Tuning a helical minibinder against an MTH865 family protein

The target is an MTH865 family protein from Euryarchaeota: MGNIEEELREQFFEAFSPATYPISNQMDLVPTLPNGMSTRFESGDFSMTVIELSMRLSDKQDFPYETVEDLIEDLIDGMKEKGII

The starting design is a minibinder of 94 residues: DEEKIKEIIKFLLFKLIDFAQAFRKGKDVSFVKARKAIEKIRKLFRKFGDDLDEFKDDIKLLYDLFKKLRDKSKDKEDKKELKKLIKELRKIIQ

The site on the target combines three methionines, Met27, Met37 and Met55, with other nonpolar residues such as Val50, Ile51 and Phe63. Polar Gln26 and several serines lie among them, and a loop carries the acidic Asp59 and Asp62. The starting binder lays its first helix across this surface, from Lys10 to Lys25, while Leu61 and Leu62 in its third helix meet target Met55.

All structures and outcomes here come from computation, and none has been measured in an experiment. Each candidate is made from the best design so far, called the reference, and compared with it.

Candidate 1, Q21E/L62F, is predicted to impair binding. In the reference, binder Gln21 rests against target Ser58 and Phe63, and binder Leu62 against target Met55. The variant cannot be placed reliably on the target, so its contacts are unknown. A new negative charge near the acidic loop could be responsible, as could a bulky ring beside the methionine.

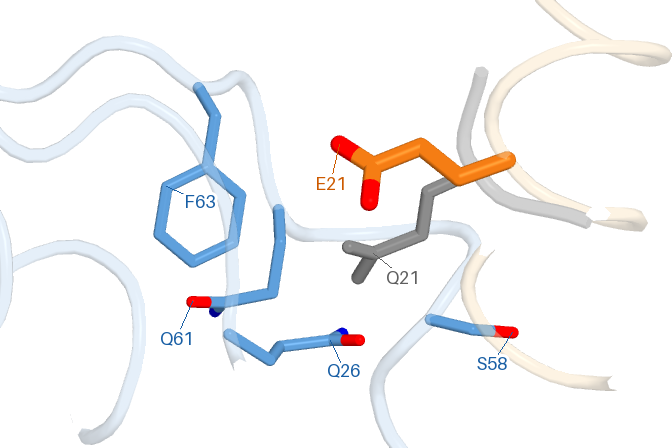
Q21E is shown near target Gln26, Ser58, Gln61 and Phe63, with the old side chain in gray, the new one in orange and target residues in blue. Only one of the repeated predictions is pictured each time, with dashes for its possible hydrogen bonds; the description keeps to bonds found in a majority of the models.

Candidate 2 is I17V, and computed binding goes up sharply. Valine is one carbon smaller than isoleucine, yet from this spot in the first helix it touches the same target residues, Gln26, Ser54 and Met55. The gains appear nearby: binder Glu7 forms a hydrogen bond to target Ser38, binder Leu13 reaches target Ile51, and binder Phe14 reaches target Ser54, although binder Phe11 loses target Met37. The smaller side chain may let the whole helix settle more snugly. This design becomes the reference.

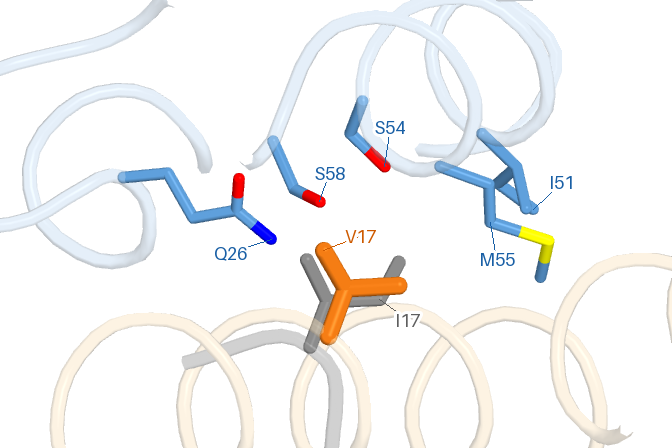
I17V is shown with target Gln26, Ile51, Ser54, Met55 and Ser58.

Candidate 3, D18N/Q21I/D28K, is predicted to improve binding. Binder Asn18 keeps the aspartate's contacts with target Asn25 and Met27 and adds Gln26, including a hydrogen bond to its backbone. Binder Ile21 retains target Ser58 and Phe63 and also picks up Gln26. Binder position 28, in a loop, makes no lasting contact either way, though its neighbor Lys27 gains a hydrogen bond to the backbone of target Phe63. An amide that can donate a hydrogen bond and a nonpolar group beside a ring both make chemical sense, but their contributions cannot be separated. All three substitutions carry forward.

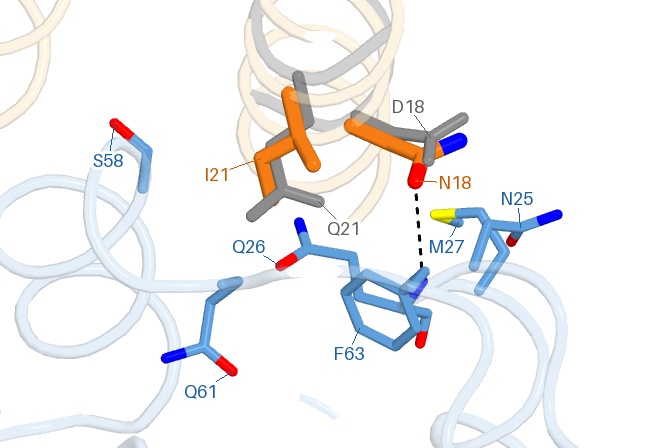
Q21I and D18N are shown among target Asn25, Gln26, Met27, Ser58, Gln61 and Phe63.

With candidate 4, E7S/N18Q/D58H, predicted binding is greatly reduced. In the reference, binder Glu7 only grazes target Met37 and Ser38, and binder Asp58, in the third helix, only grazes target Glu52 and Met55. Binder Asn18 is more closely engaged, so lengthening it could spoil its fit against target Gln26. No dependable complex emerges to confirm that idea.

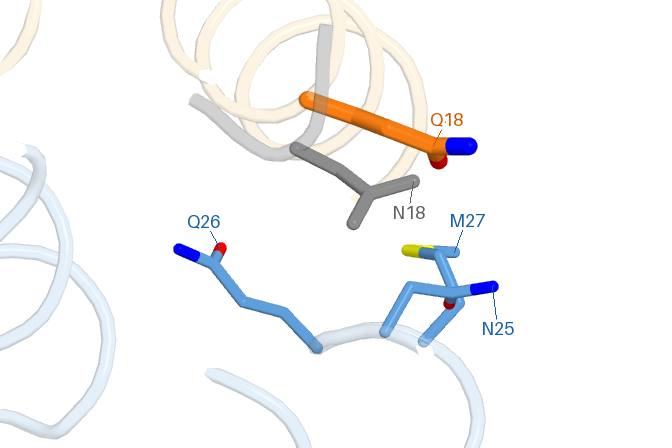
N18Q is shown beside target Asn25, Gln26 and Met27.

Candidate 5, N18S/D58L/L61R, leaves predicted binding essentially unchanged. Binder Ser18 still touches target Gln26 and Met27 but gives up Asn25 and the backbone hydrogen bond, and binder Ile21 loses target Gln26. Binder Leu58 sits more fully against target Glu52 and Met55 than the aspartate does. Binder Arg61 keeps target Met55 while bringing a positive charge close to target Arg56. Gains and losses may cancel, or each may be small. The reference stays.

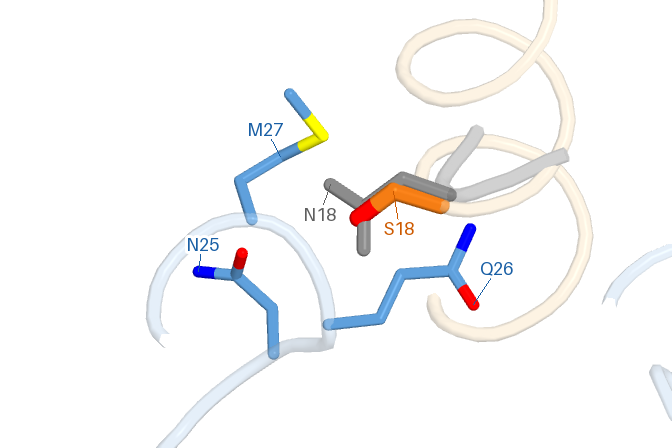
N18S is shown with target Asn25, Gln26 and Met27.

Candidate 6, F11Y/N18Q, is expected to hurt considerably. Both original side chains lie in the first helix and touch target Met27, and the variant has no trustworthy placement. It shares N18Q with candidate 4, which casts suspicion on the glutamine, although this result alone cannot clear the tyrosine.

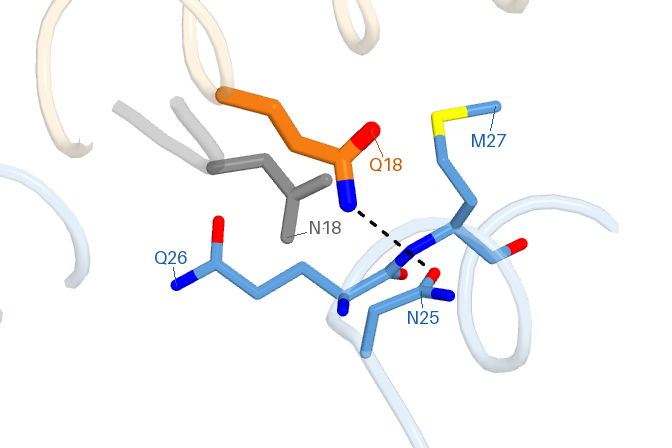
Target Asn25, Gln26 and Met27 appear around the N18Q substitution.

For candidate 7, E7L/K10Y, computed binding goes down steeply. In the reference, binder Lys10 lies along target Met37 and Ile51 and hydrogen bonds to Ser38, a good use of a flexible carbon chain with a polar tip. A rigid tyrosine may be unable to do both jobs, and leucine at binder position 7 removes another polar group near that serine. The modelled arrangement is too uncertain to tell which matters.

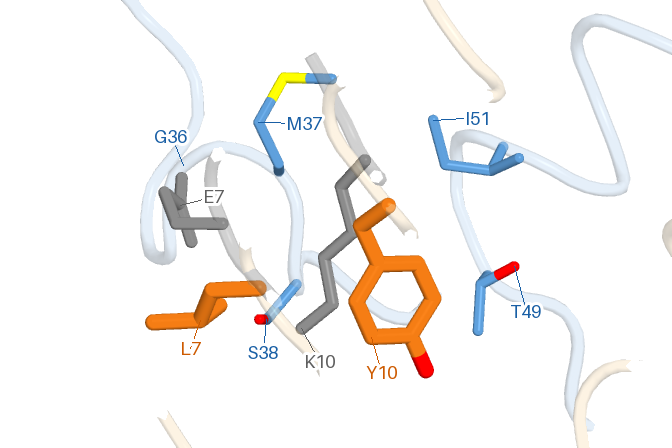
K10Y and E7L are shown near target Met37, Ser38 and Ile51.

Candidate 8, E7A/D58I, is far inferior by the score. Both acidic binder residues make only glancing contact in the reference, and the variant finds no convincing position on the target. The contacts do not explain a loss this large, a reminder that a lightly engaged residue is not necessarily free to change.

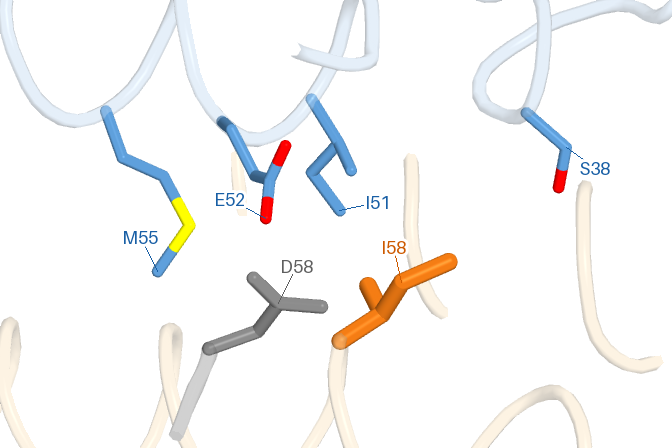
D58I is shown with target Ser38, Ile51, Glu52 and Met55.

Candidate 9, R24E, is predicted to impair binding. Binder Arg24, near the end of the first helix, lies against target Asp59 and hydrogen bonds to the backbone of target Ser58. Glutamate stays beside the aspartate but loses the hydrogen bond. The salt bridge from binder Lys25 to target Asp62 also disappears, as do the contacts of binder Leu13 and Phe14 with target Ile51 and Ser54, respectively. Repulsion from the acidic loop plausibly shifts the helix.

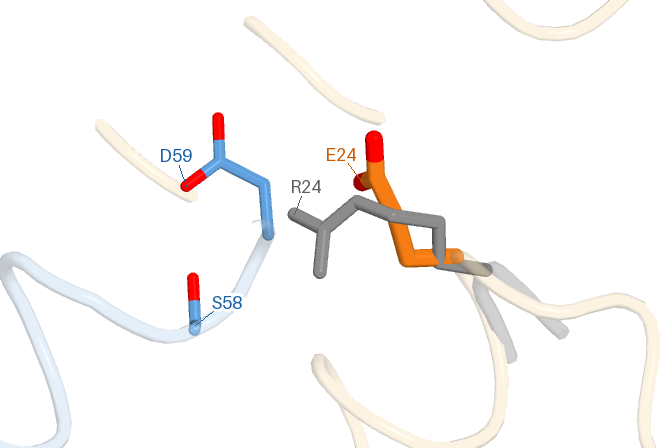
R24E is shown next to target Ser58 and Asp59.

Candidate 10 combines E7D/K15D/I21L, and predicted binding is much reduced. The contacts change little and offer no clear cause. Binder Asp7 still brushes target Ser38, though no longer Met37, binder Asp15 touches target Met27 as the lysine does, and binder Leu21 keeps the isoleucine's partners. Swapping a positive charge for a negative one may be costly against a target that is acidic overall, but the altered shapes at the other two positions could matter too.

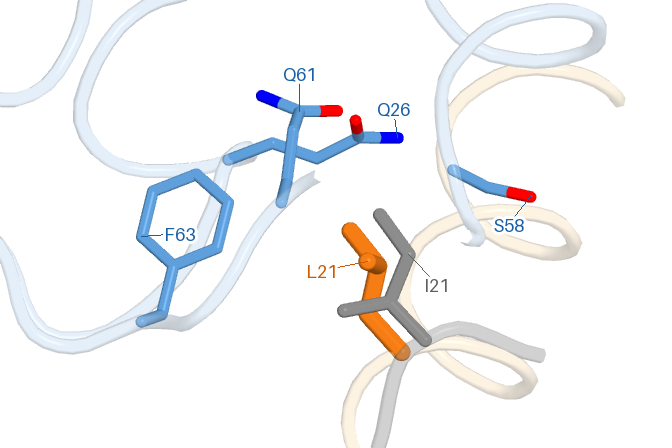
I21L is shown with target Gln26, Ser58, Gln61 and Phe63.

Candidate 11 is N18S alone, and computed binding holds about level. Serine keeps target Gln26 and Met27 while losing Asn25 and the hydrogen bond to the Gln26 backbone. Those interactions therefore seem dispensable, at least when the replacement is small and polar. The reference retains Asn18.

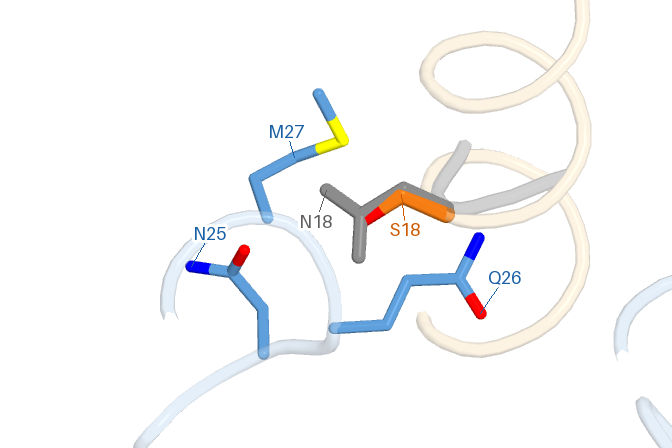
The N18S substitution appears beside target Asn25, Gln26 and Met27.

With candidate 12, K15R, predicted binding is about the same. Either side chain reaches from the first helix to target Met27, and both offer a long stem and a positive charge, which probably makes them interchangeable here. The binder keeps Lys15.

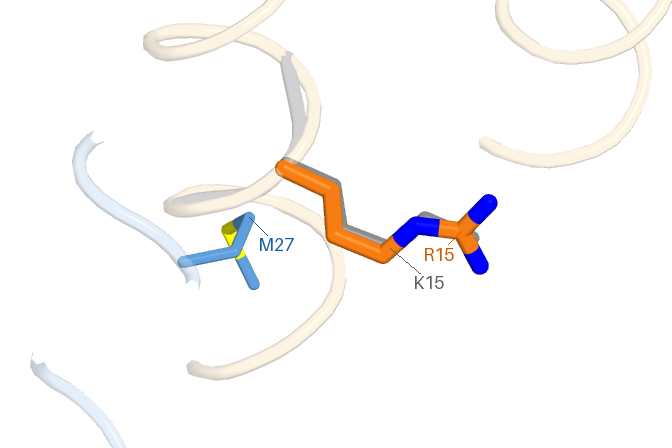
K15R is shown with target Met27.

Candidate 13, K10L/N18H, is expected to hurt badly. Binder Leu10 preserves the contacts with target Met37 and Ile51 but cannot hydrogen bond to Ser38. Binder His18 touches target Asn25 and Met27 but loses Gln26 altogether. Farther off, binder Phe14 parts from target Val50, and binder Lys27 loses its hydrogen bond to target Phe63. Since serine does without the hydrogen bond at position 18, the histidine's bulk or the missing lysine tip is a likelier cause.

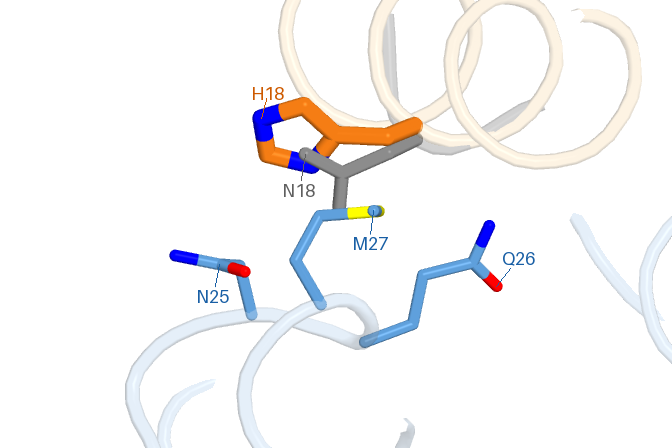
N18H is shown near target Asn25, Gln26 and Met27.

For candidate 14, F14S/V17A/L62Y, computed binding goes far down. In the reference, binder Phe14 nestles among target Gln26, Met27, Val30, Met37, Val50, Ile51 and Ser54, a space that serine could hardly fill. Alanine also trims binder Val17, which meets target Ser54 and Met55, while tyrosine enlarges binder Leu62 beside that same methionine. Losing the phenyl ring is the obvious suspect, but with three changes and no reliable complex, that remains an inference.

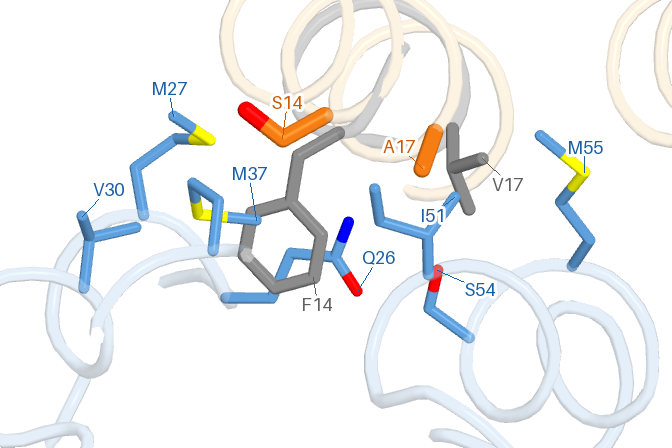
F14S and V17A are shown with the variant laid onto the earlier design's pose, among target Gln26, Met27, Val30, Met37, Ile51, Ser54 and Met55.

Candidate 15, N18Q/L62W, is predicted to impair binding severely. The variant has no well-defined position, so what replaces the contacts of binder Asn18 around target Gln26, or of binder Leu62 with target Met55, is unknown. Each substitution fits a pattern: glutamine at position 18 and an aromatic ring at position 62 have each now appeared in three candidates that cannot be placed. Both may be too large, though neither has been tested alone.

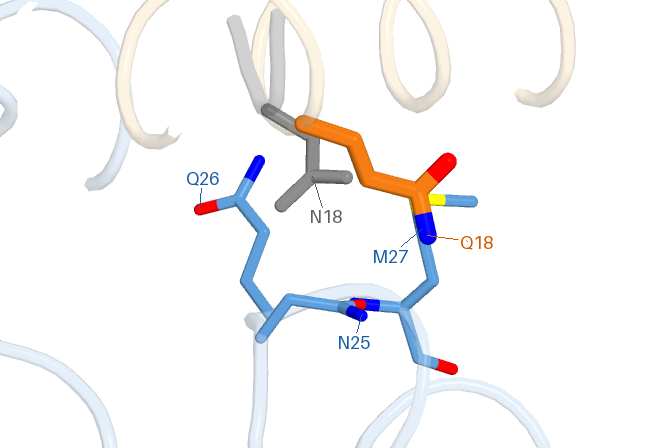
N18Q is shown near target Asn25, Gln26 and Met27, with the variant superimposed on the earlier design's pose.

Candidate 16, F11Y/L65I, is expected to help. Binder Tyr11 keeps target Met27 and adds Met37, while binder position 65, in the third helix, switches from target Ser58 to Met55. Both changes put more binder surface against methionine, whose flexible side chain suits rings and branched hydrocarbons alike, and either could account for the gain. It comes despite binder Arg24 losing its hydrogen bond to target Ser58. The result also points further toward N18Q as the trouble in candidate 6. Both substitutions enter the reference.

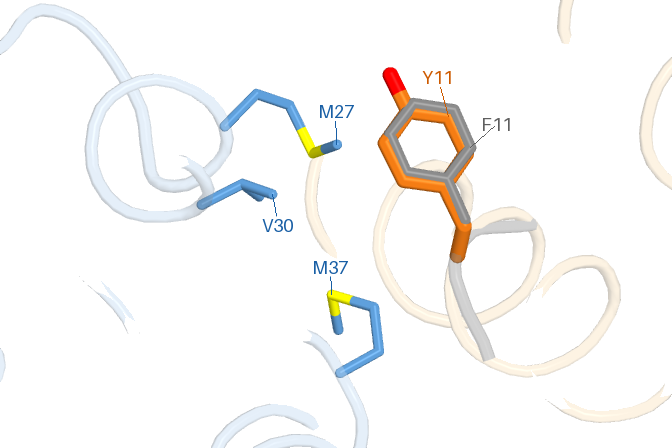
F11Y is shown with target Met27, Val30 and Met37.

Candidate 17, R46K, is roughly equal to the reference by the score. This position lies in the binder's second helix, where neither side chain makes a persistent contact with the target, and the charge is conserved. The substitution is not kept.

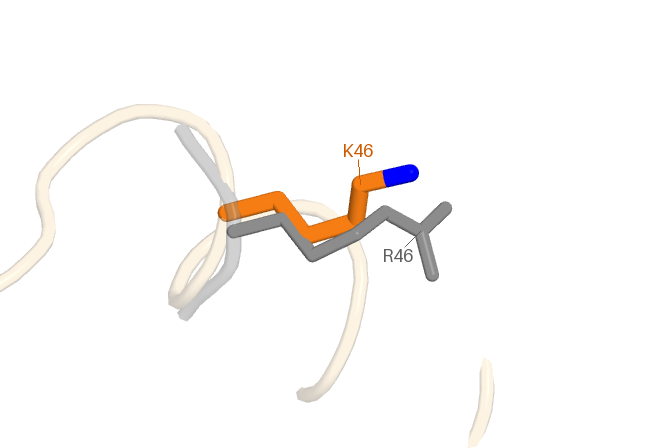
R46K is shown with no target residue close enough to be drawn.

With candidate 18, N18L, predicted binding is strongly reduced. Leucine still touches target Asn25, Gln26 and Met27, but its side chain cannot form a hydrogen bond. Binder Phe14 loses target Val50 and binder Ile21 loses target Gln26 and Gln61, although binder Arg24 recovers its bond to target Ser58. Given that serine is tolerated, the missing hydrogen bond alone is a poor explanation. More likely, a bulkier nonpolar group fits badly against this polar stretch and displaces its neighbors.

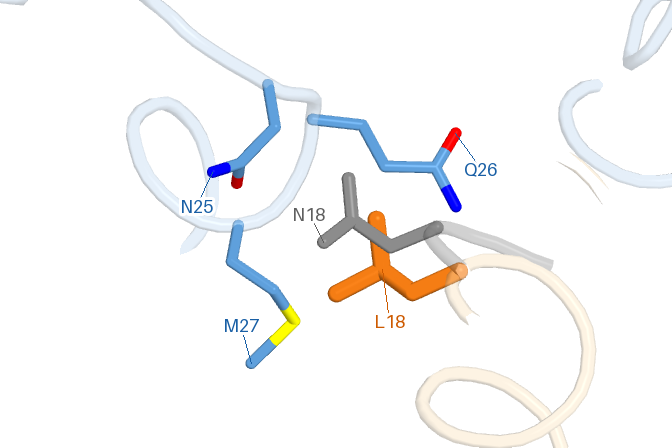
N18L is shown beside target Asn25, Gln26 and Met27.

Candidate 19, A22M/D58L, is predicted to improve binding. Binder Ala22 has no stable contact, whereas methionine reaches from the first helix to target Asn25 and Phe63. Binder Asp58 touches only target Met55 in the reference, and leucine extends that to Ile51 and Glu52, while removing a negative charge near the glutamate. Binder Arg24 also gains a hydrogen bond to the backbone of target Asp59. Both substitutions broaden the interface, so neither can take sole credit, and both are kept.

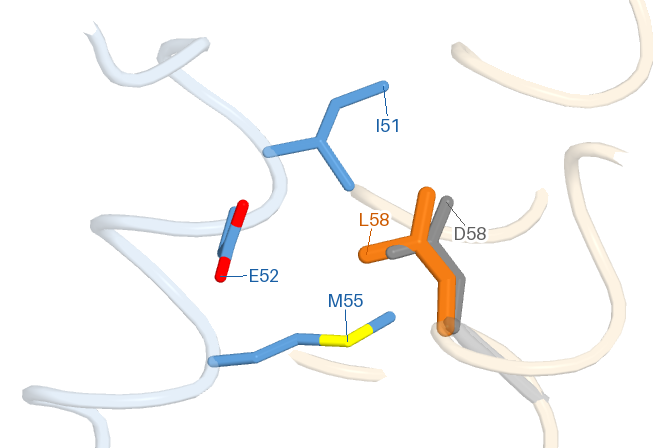
D58L is shown with target Ile51, Glu52 and Met55.

Candidate 19 is the best design overall. It carries F11Y/I17V/D18N/Q21I/A22M/D28K/D58L/L65I, its interface is modelled with confidence, and its predicted binding is far better than that of the starting design.

Its sequence is: DEEKIKEIIKYLLFKLVNFAIMFRKGKKVSFVKARKAIEKIRKLFRKFGDDLDEFKDLIKLLYDIFKKLRDKSKDKEDKKELKKLIKELRKIIQ

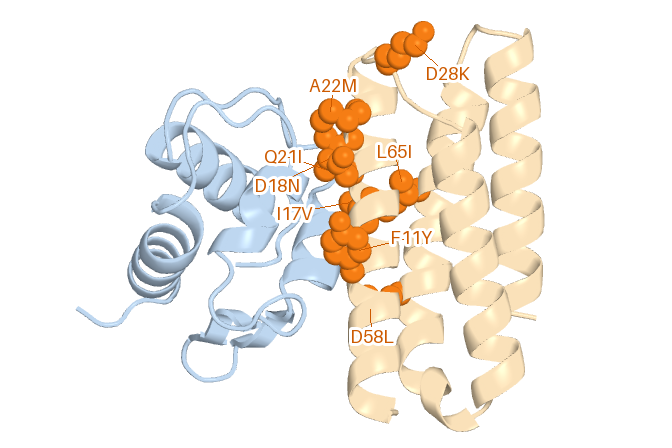
The whole final complex is shown with the target in pale blue, the binder in pale orange and the side chains that differ from the start as orange spheres.

The predictions favor a binder whose first helix presents a closely fitted nonpolar face. At its center, binder Phe14 sits among target Met27, Val30, Met37, Val50 and Ile51. Binder position 17 does much better with valine than isoleucine, the only gain traced to a single substitution, and position 18 suits a small, neutral, polar residue, asparagine or serine. Around this core, the best design sets binder Tyr11 against target Met27 and Met37, binder Ile21 and Met22 against target Phe63, and the aliphatic Leu58, Leu61 and Ile65 of its third helix around target Met55.

At the ends of that face, the predictions favor polar partners: binder Glu7 and Lys10 for target Ser38, and the positive binder Arg24 and Lys25 for the target loop bearing Asp59 and Asp62. They argue most directly against leucine at binder position 18 and glutamate at 24. With less certainty, because these changes come only in combinations, they also discourage glutamine or histidine at 18, acidic residues at 15 or 21, aromatic rings at 62, and the replacements tried for binder Glu7, Lys10 and Phe14.